The target was an HPr family phosphocarrier protein from a Clostridiales bacterium.

Target sequence: MTTIKPHTRAHIRLSNQTEVISFIQDLCKQEDSFAIENSTGNHRVNAKSVIGVMYTMMDFPEELYLVNDTNDGFIPSFVDAYRIP

Starting nanobody, numbered sequentially along the chain: QVQLVESGGGLVQAGGSLRLSCGASGTLLSKMGVGWYRQASGKQRELVASIFNRFLRFYADSVKGRFTISRDNAKNTVYLQMNSLKPEDTAVYYCKAVRNSKRKVDQYWGQGTQVTVSS

Folding the sequences together gives this model.
């Protein structure tokens, strides 16, 4: 819990490497920089990195939160297919 | 019932080698991401290595070039080959297996195996 300013996060689930690759391919259509962080935000990876996302799924499989580091609040609509409560 | 059982730990001199095994029952490790974690006394548990398939593995910087993770699907077993061991590798080593699906996440831990590296 170290958030200094508000930011929007999308809570997502990715089931396997095929889904990770598809997710990243769609994400790469955006110029924006994206991160995936855990619940507390103390672990962050480049959301466009396959290996980074995969090992985060090992450590924090239920705590994948997508963050747009370029345009806070903008989450591409394709992400809705991966959202969980 | 899913069980993960680690074996292969023990006492070894610095510079030596050990191979840890993580055998599973009640699930197929070939369908899961599998990782080795370690916890030294007084420290938090840390991910050491993980394997997702034959072509995708991860290693912590502290073990790169010394440790190798592998999987034998016929034996439903994941291995951690540890070479050039150092005293700082002393820890309890745990196996973790994770399978995500659209509806749930399955996570399983083994009981741990002690590795002690003496000077």
């Amino acid at each position: 819990m170290t958030t200094i300013k508000p930011h929007t996060r999308a809570h997502i689930r990715l089931s396997n490497q095929t889904e990770v690759i598809s997710f990243i391919q769609d994400l790469c259509k955006q110029e924006d920089s994206f991160a995936i962080e855990n619940s507390t935000g103390n672990h962050r990876v480049n959301a466009k990195s396959v290996i980074g996302v995969m090992y985060t799924m090992m450590d924090f499989p239920e705590e994948l939160y997508l963050v747009n580091d370029t345009n806070d609040g903008f989450i591409p609509s394709f992400v809705d297919a991966y959202r969980i409560p | 019932q899913v069980q993960l059982v680690e074996s292969g730990g023990g006492l070894v001199q610095a510079g030596g080698s050990l191979r840890l095994s993580c055998g599973a029952s009640g699930t197929l490790l070939s369908k899961m991401g599998v990782g080795w974690y370690r916890q030294a006394s007084g420290k938090q548990r840390e991910l050491v290595a993980s394997i997702f398939n034959r072509f995708l593995r991860f290693y912590a910087d502290s073990v790169k070039g010394r440790f190798t993770i592998s999987r034998d699907n016929a034996k439903n077993t994941v291995y951690l080959q540890m070479n050039s061991l150092k005293p700082e590798d002393t820890a309890v080593y745990y196996c973790k297996a994770v399978r995500n699906s659209k509806r749930k996440v399955d996570q399983y831990w083994g009981q741990g195996t002690q590795v002690t590296v003496s000077s």

All structures and binding effects described here were computed, and none was measured.

The first candidate combined V34L, R57V and K102W and was predicted to bind far worse than the starting design. The binder's Lys102, in CDR3, had made backbone hydrogen bonds to the target's Arg13 and Ser15 and a salt bridge to Glu19, whereas binder Val34 and Arg57 only grazed the target. No reliable binding mode emerged, so the loss could not be traced to any one edit.

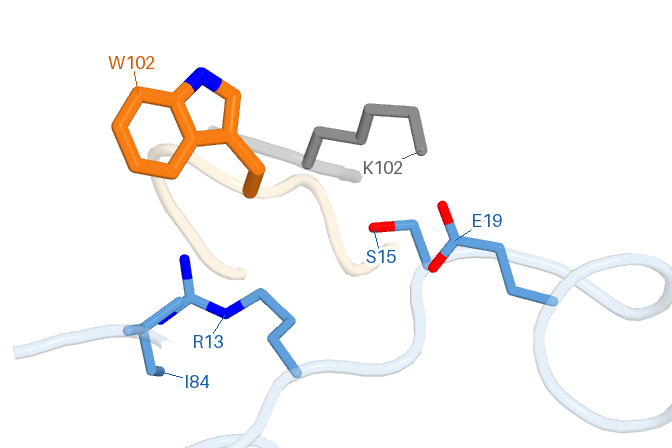
K102W near target Arg13, Ser15, Glu19 and Ile84, with the old side chain gray, the new one orange and target residues blue. These views use one predicted model apiece and draw its polar contacts as dashes; the text follows the consensus of the predictions, so the two can differ.

V105Y, also in CDR3, brought a large predicted loss. The valine had rested against Pro61 and Glu62 in a target loop, and with tyrosine the complex could not be modelled with confidence. The ring may have been too bulky for that spot.

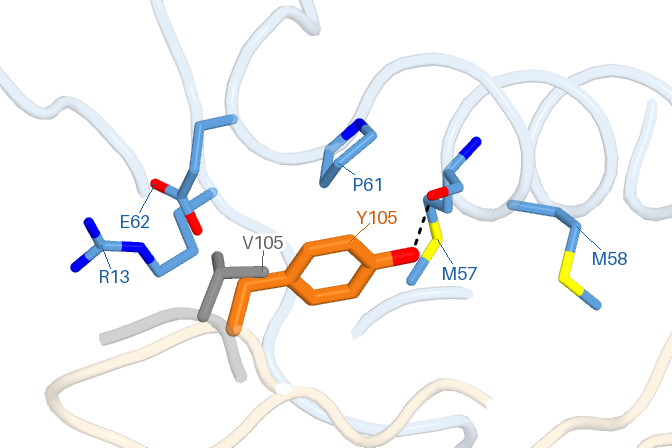
V105Y with target Arg13, Met57, Met58, Pro61 and Glu62.

G33L, in CDR1, was predicted to bind better and became the incumbent. Glycine had scarcely reached the target's Met58, but leucine lay against Met54, Met57 and Met58 on a helix. Covering these flexible, nonpolar side chains probably outweighed the contacts that binder Phe52 lost with target Met58 and binder Phe58 with target Tyr55.

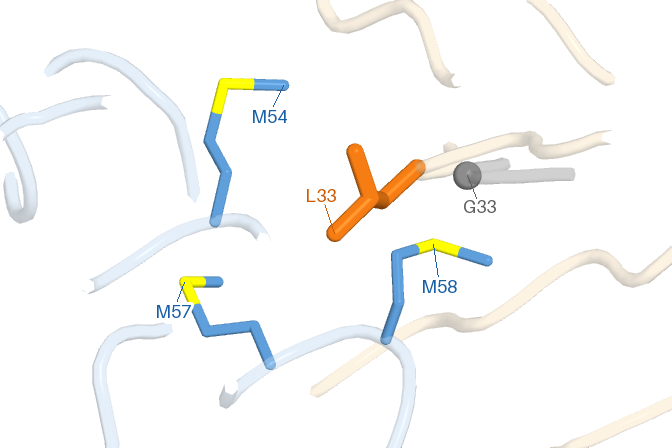
G33L beside target Met54, Met57 and Met58.

F52Y left predicted binding about the same and was not kept. This CDR2 ring exchanged the target's Val20 and Met54 for Gln17 and Met57. The added hydroxyl found no hydrogen bond, so the edit seemed only to trade one patch of packing for another.

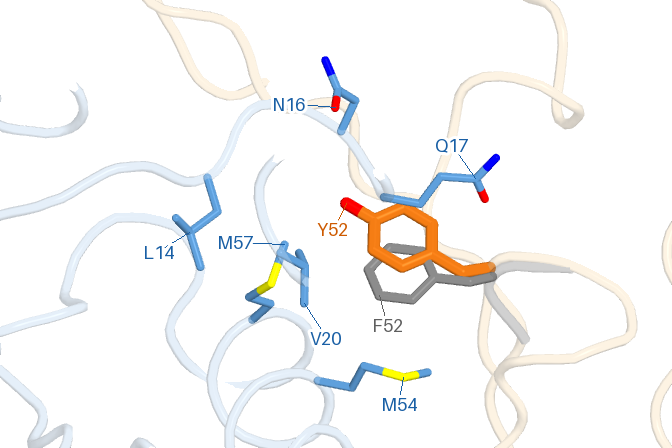
F52Y among target Leu14, Asn16, Gln17, Val20, Met54 and Met57.

For N100F, in CDR3, the predicted effect was positive, and the edit joined the incumbent. Asparagine had hydrogen-bonded to the backbone of target Leu14 and leaned on Ser15. Phenylalanine gave up that bond, kept Ser15 and reached Met57 and Pro61. A broad nonpolar face spanning the target's loops and helix was apparently worth more than the polar contact.

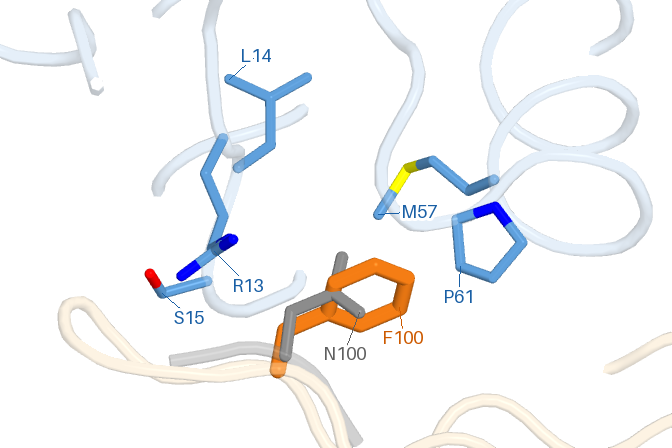
N100F with target Arg13, Leu14, Ser15, Met57 and Pro61.

G35F was computed to be strongly unfavorable. The CDR1 glycine had been in marginal contact with the target's Met58, while the phenylalanine met Ile51 in a different binding pose. There was probably no room for a ring in the original arrangement, even though a similarly placed glycine at binder position 33 had accepted leucine.

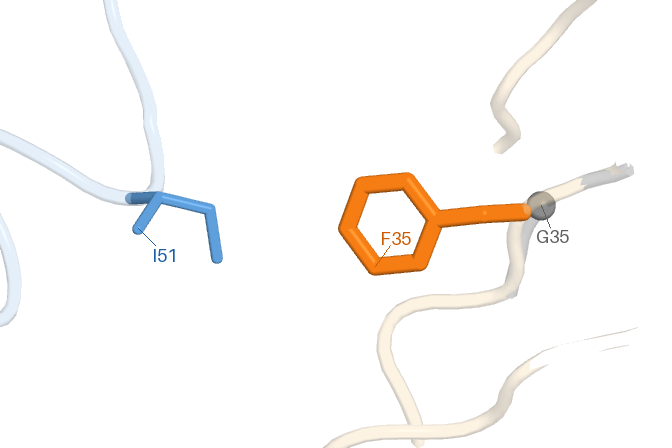
G35F near target Ile51, with the old binder laid onto the new pose.

L33D gave a much poorer predicted binder. Leucine had been seated on the target's Met57 and Met58, whereas aspartate only brushed Gln17, Met54 and Met58, and neighboring binder side chains changed partners. A carboxylate is costly to strip of water, and the methionines presumably offered nothing to repay that cost.

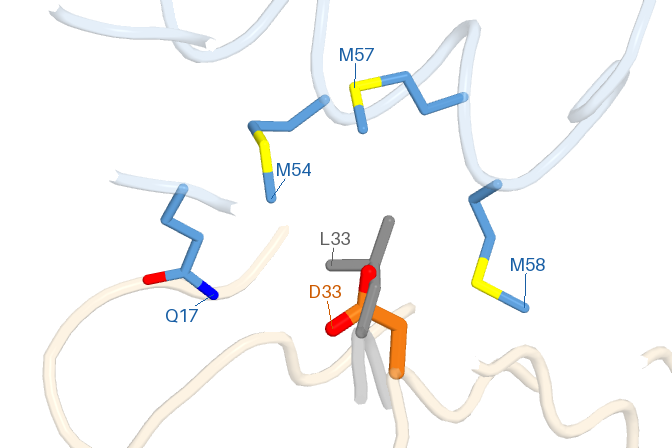
L33D with target Gln17, Met54, Met57 and Met58.

N53S, R57I and D106P together produced a predicted gain, and all three entered the incumbent. In CDR2, Ser53 hydrogen-bonded to and packed against the target's Gln17, which Asn53 had by then been only skimming. Binder residue 57 remained at the fringe of target Met54, and residue 106 had no lasting contact either way. Binder Phe52 left Met54 and gained Asn16, Leu56 gained Val20, and Lys102 lost its salt bridge to Glu19. The serine's bond was the most visible explanation, but proline might also have stiffened CDR3, and no edit was tested alone.

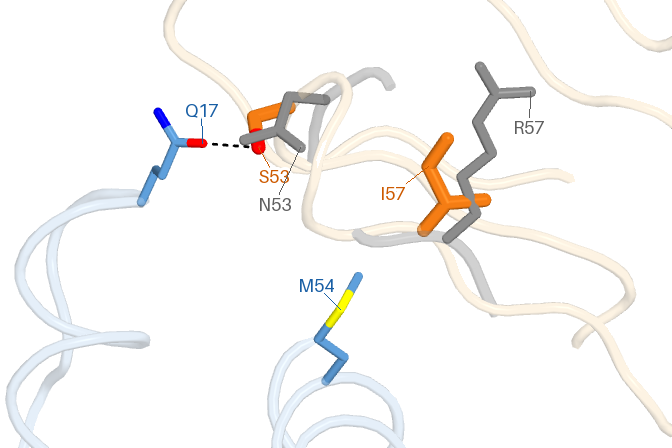
N53S and R57I with target Gln17 and Met54.

The candidate carrying S53Y, K104W and V105L was predicted to bind much worse. Binder Tyr53 still touched the target's Gln17 but lacked the serine's hydrogen bond, and Trp104 stayed as peripheral as the lysine had been. Leu105 traded target Arg13 for Pro61 and added a backbone hydrogen bond to Glu62, while binder Ser101 lost its backbone bond to Arg13. The missing bonds may have mattered, though the edits could not be separated.

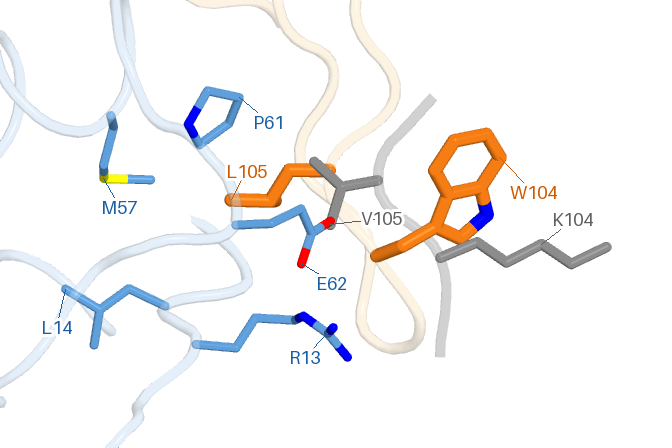
V105L and K104W with target Arg13, Leu14, Met57, Pro61 and Glu62.

With L56F, S101E and V105W, the predicted effect was strongly negative. Binder Phe56 exchanged the target's Val20 for Ile21 and Val50, and Trp105 spread onto Pro61 and Leu64. However, Glu101 lacked the serine's backbone bond to target Arg13, and binder Phe100 came off Pro61. The larger rings touched more of the target, but possibly at the expense of their neighbors' fit.

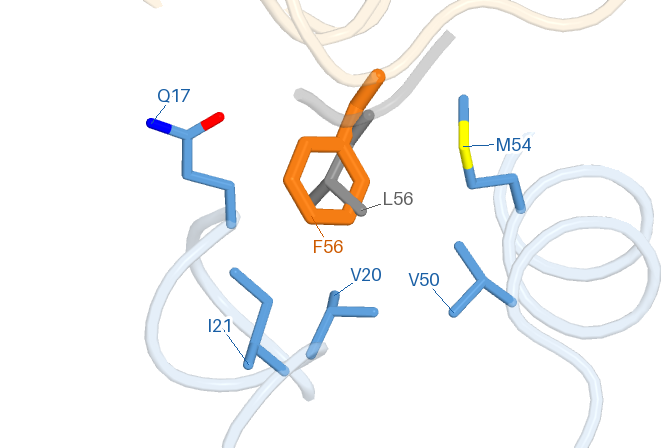
L56F among target Gln17, Val20, Ile21, Val50 and Met54.

F100P was computed to be unfavorable. Proline retained the target's Ser15 and Met57 but no longer reached Pro61. The backbone bonds of CDR3 also shifted, with binder Ser101 releasing Arg13 while Arg103 bonded to it and Val105 bonded to Glu62. Both shorter reach and a constrained backbone could have contributed.

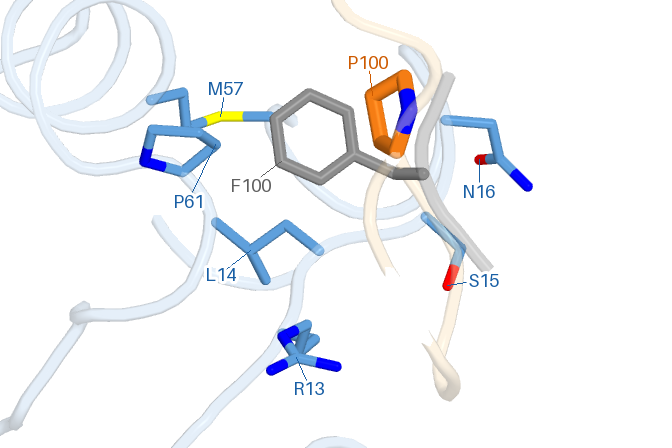
F100P with target Arg13, Leu14, Ser15, Asn16, Met57 and Pro61.

F100L was a poorer predicted binder than the incumbent. Leucine likewise held the target's Ser15 and Met57 and missed Pro61, and binder Phe52 slipped off Met57. Since leucine has none of proline's backbone restriction, the shared result suggested that hydrophobicity alone was insufficient and that the phenyl ring's reach mattered.

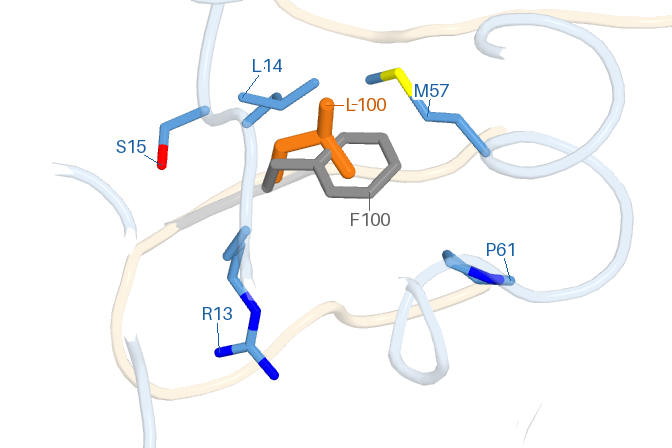
F100L with target Arg13, Leu14, Ser15, Met57 and Pro61.

Q107S led to a predicted loss. This CDR3 glutamine had lain against the target's Pro61, and serine made no persistent contact. With nothing else changing at the interface, the likely cause was that serine was too short to cover the proline.

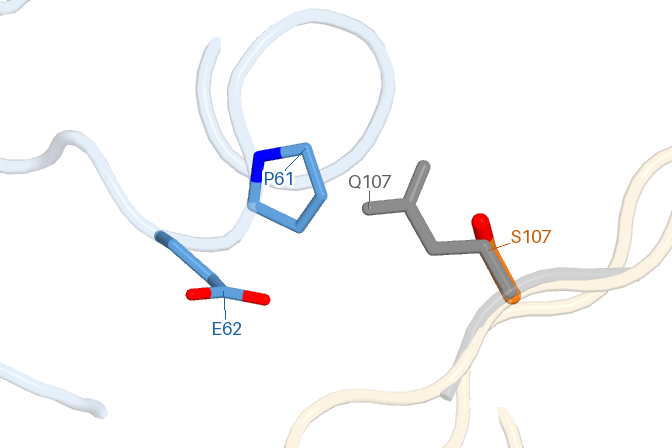
Q107S near target Pro61 and Glu62.

K102M made no appreciable difference to predicted binding, and the incumbent stood. Methionine preserved the backbone hydrogen bond to the target's Arg13 and added packing against Ile84. The lysine's charge appeared dispensable, consistent with its salt bridge having already gone.

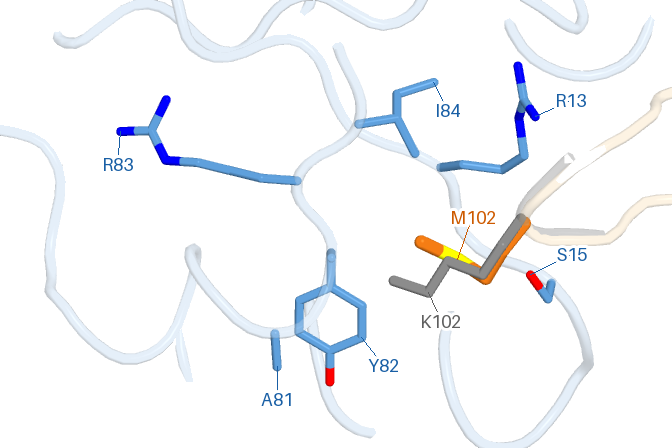
K102M with target Arg13, Ser15, Ala81, Tyr82, Arg83 and Ile84.

The predicted effect of K102R was neutral, so lysine stayed. Arginine kept the same bond to target Arg13 and formed new ones to the backbone of Ala81 and Arg83. Such peripheral hydrogen bonds may simply have replaced bonds to water. What lysine, methionine and arginine shared was the main-chain contact.

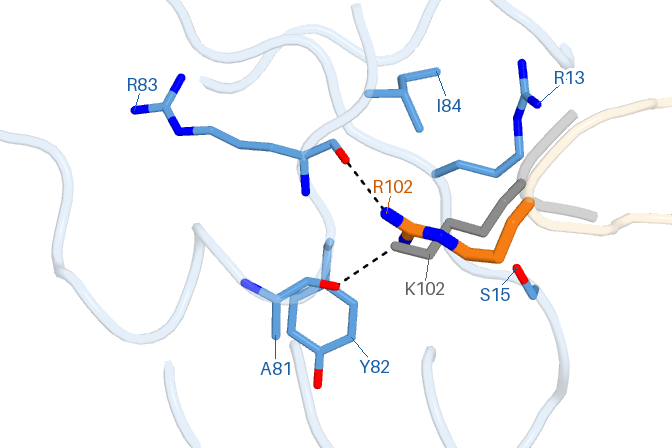
K102R with target Arg13, Ser15, Ala81, Tyr82, Arg83 and Ile84.

Combining F52W, V105S and Q107P was predicted to make binding far worse. Binder Trp52 kept the target's Val20 but moved from Asn16 and Met57 to Gln17 and Met54. Binder Ser53 lost its bond to Gln17, and Leu56 lost Gln17 and Val20, as though the indole had crowded them out. Ser105 and Pro107 meanwhile withdrew almost entirely from the target, so the damage could have come from either CDR2 or CDR3.

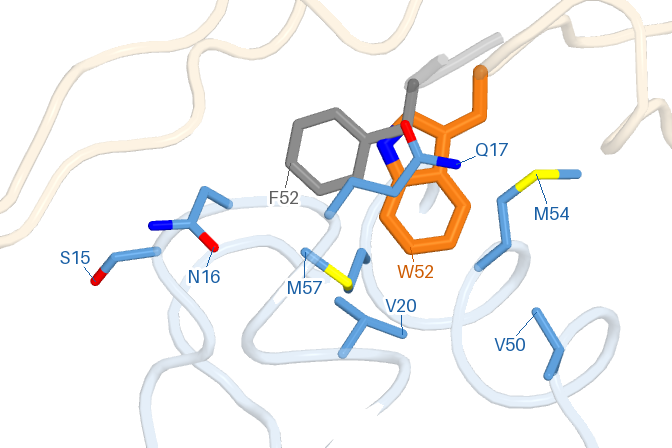
F52W among target Ser15, Asn16, Gln17, Val20, Val50, Met54 and Met57.

R103E was computed to be essentially neutral and was not carried forward. Both side chains made only glancing contact with the target's Arg13. Reversing the charge near an arginine might have seemed attractive, but no salt bridge formed, and this CDR3 position probably faced mostly solvent.

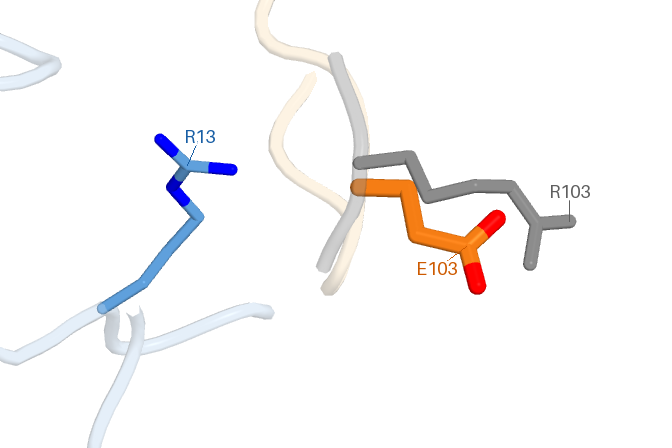
R103E near target Arg13.

A large predicted loss followed L33V, F55L and L56Q. Binder Val33 held the target's Met58 but fell short of Met57, and Gln56 kept Gln17 and Met54 but lost Val20. Binder residue 55 went from a faint contact with Gln17 to no steady one. Thinner nonpolar cover over the target's helices was a plausible cause, without singling out an edit.

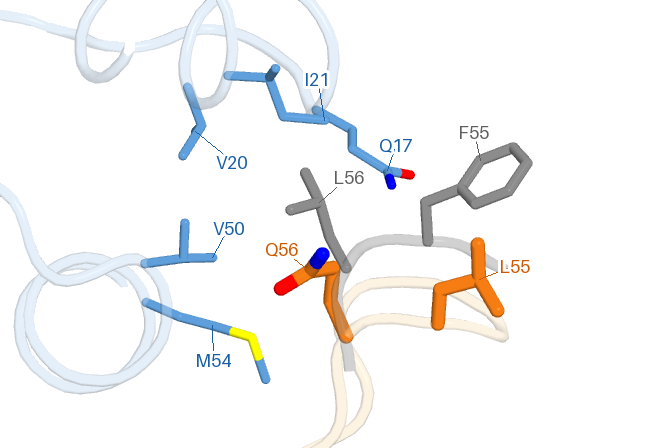
L56Q and F55L with target Gln17, Val20, Ile21, Val50 and Met54.

S50V, F58S and Q107W yielded a poorer predicted binder. In CDR2, binder Val50 extended from the target's Met58 to Met54 and Tyr55, and Ser58 kept Ile51 while hydrogen-bonding to Tyr55. Binder Trp107 covered Pro61 as glutamine had. Against these additions, binder Phe52 shifted from Asn16 and Met57 toward Gln17 and Met54, and Ser53 lost its bond to Gln17. That rearrangement may have cost more than the new contacts returned.

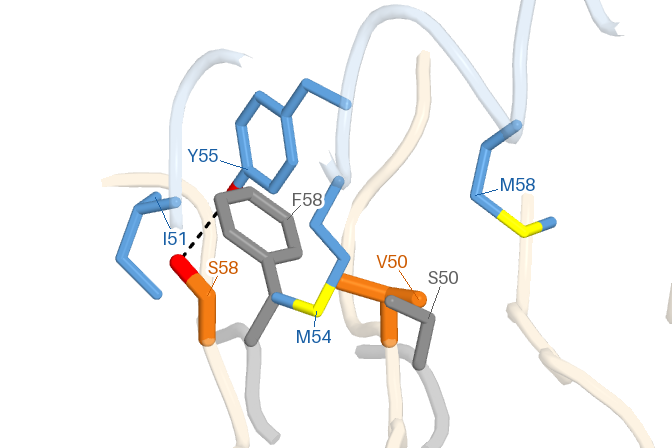
F58S and S50V with target Ile51, Met54, Tyr55 and Met58.

The best design carried G33L, N53S, R57I, N100F and D106P. It had a confidently modelled interface and was predicted to bind far better than the starting nanobody.

Final sequence: QVQLVESGGGLVQAGGSLRLSCGASGTLLSKMLVGWYRQASGKQRELVASIFSRFLIFYADSVKGRFTISRDNAKNTVYLQMNSLKPEDTAVYYCKAVRFSKRKVPQYWGQGTQVTVSS

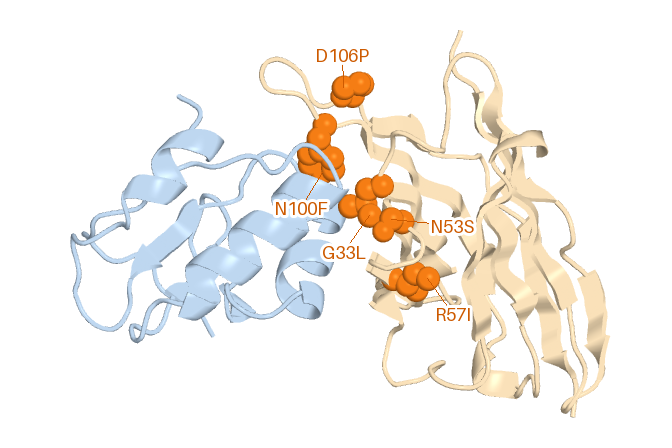
The final complex, with the target pale blue, the binder pale orange and side chains that differ from the start as orange spheres.

The predictions favored a binder that covered the target's Met54, Met57, Met58 and Pro61 with well-fitted nonpolar groups. The clearest preferences were leucine at binder position 33, on the methionines, and phenylalanine at 100, spanning Ser15, Met57 and Pro61. Binder Phe52 and Leu56 extended the cover to target Val20, with tyrosine tolerated at 52. Position 107 needed enough length to reach Pro61, as glutamine did, and compact valine at 105 was never improved upon.

Around that core, the favored design placed a small polar residue, Ser53, on the target's Gln17, although its benefit was never isolated, and held Arg13 through the backbone of binder residues 101 and 102. Binder Tyr37, Leu47, Ser50 and Lys96 surrounded target Met58, with Tyr37 also hydrogen-bonding to Asp59, but their individual roles went untested.

The predictions argued against a negative charge at binder position 33, bulky rings at 35 or 105, and smaller side chains at 100 or 107. Extra peripheral contacts from 102 and a charge reversal at 103 brought no computed benefit, and larger side chains appeared useful only where they filled available space without displacing their neighbors.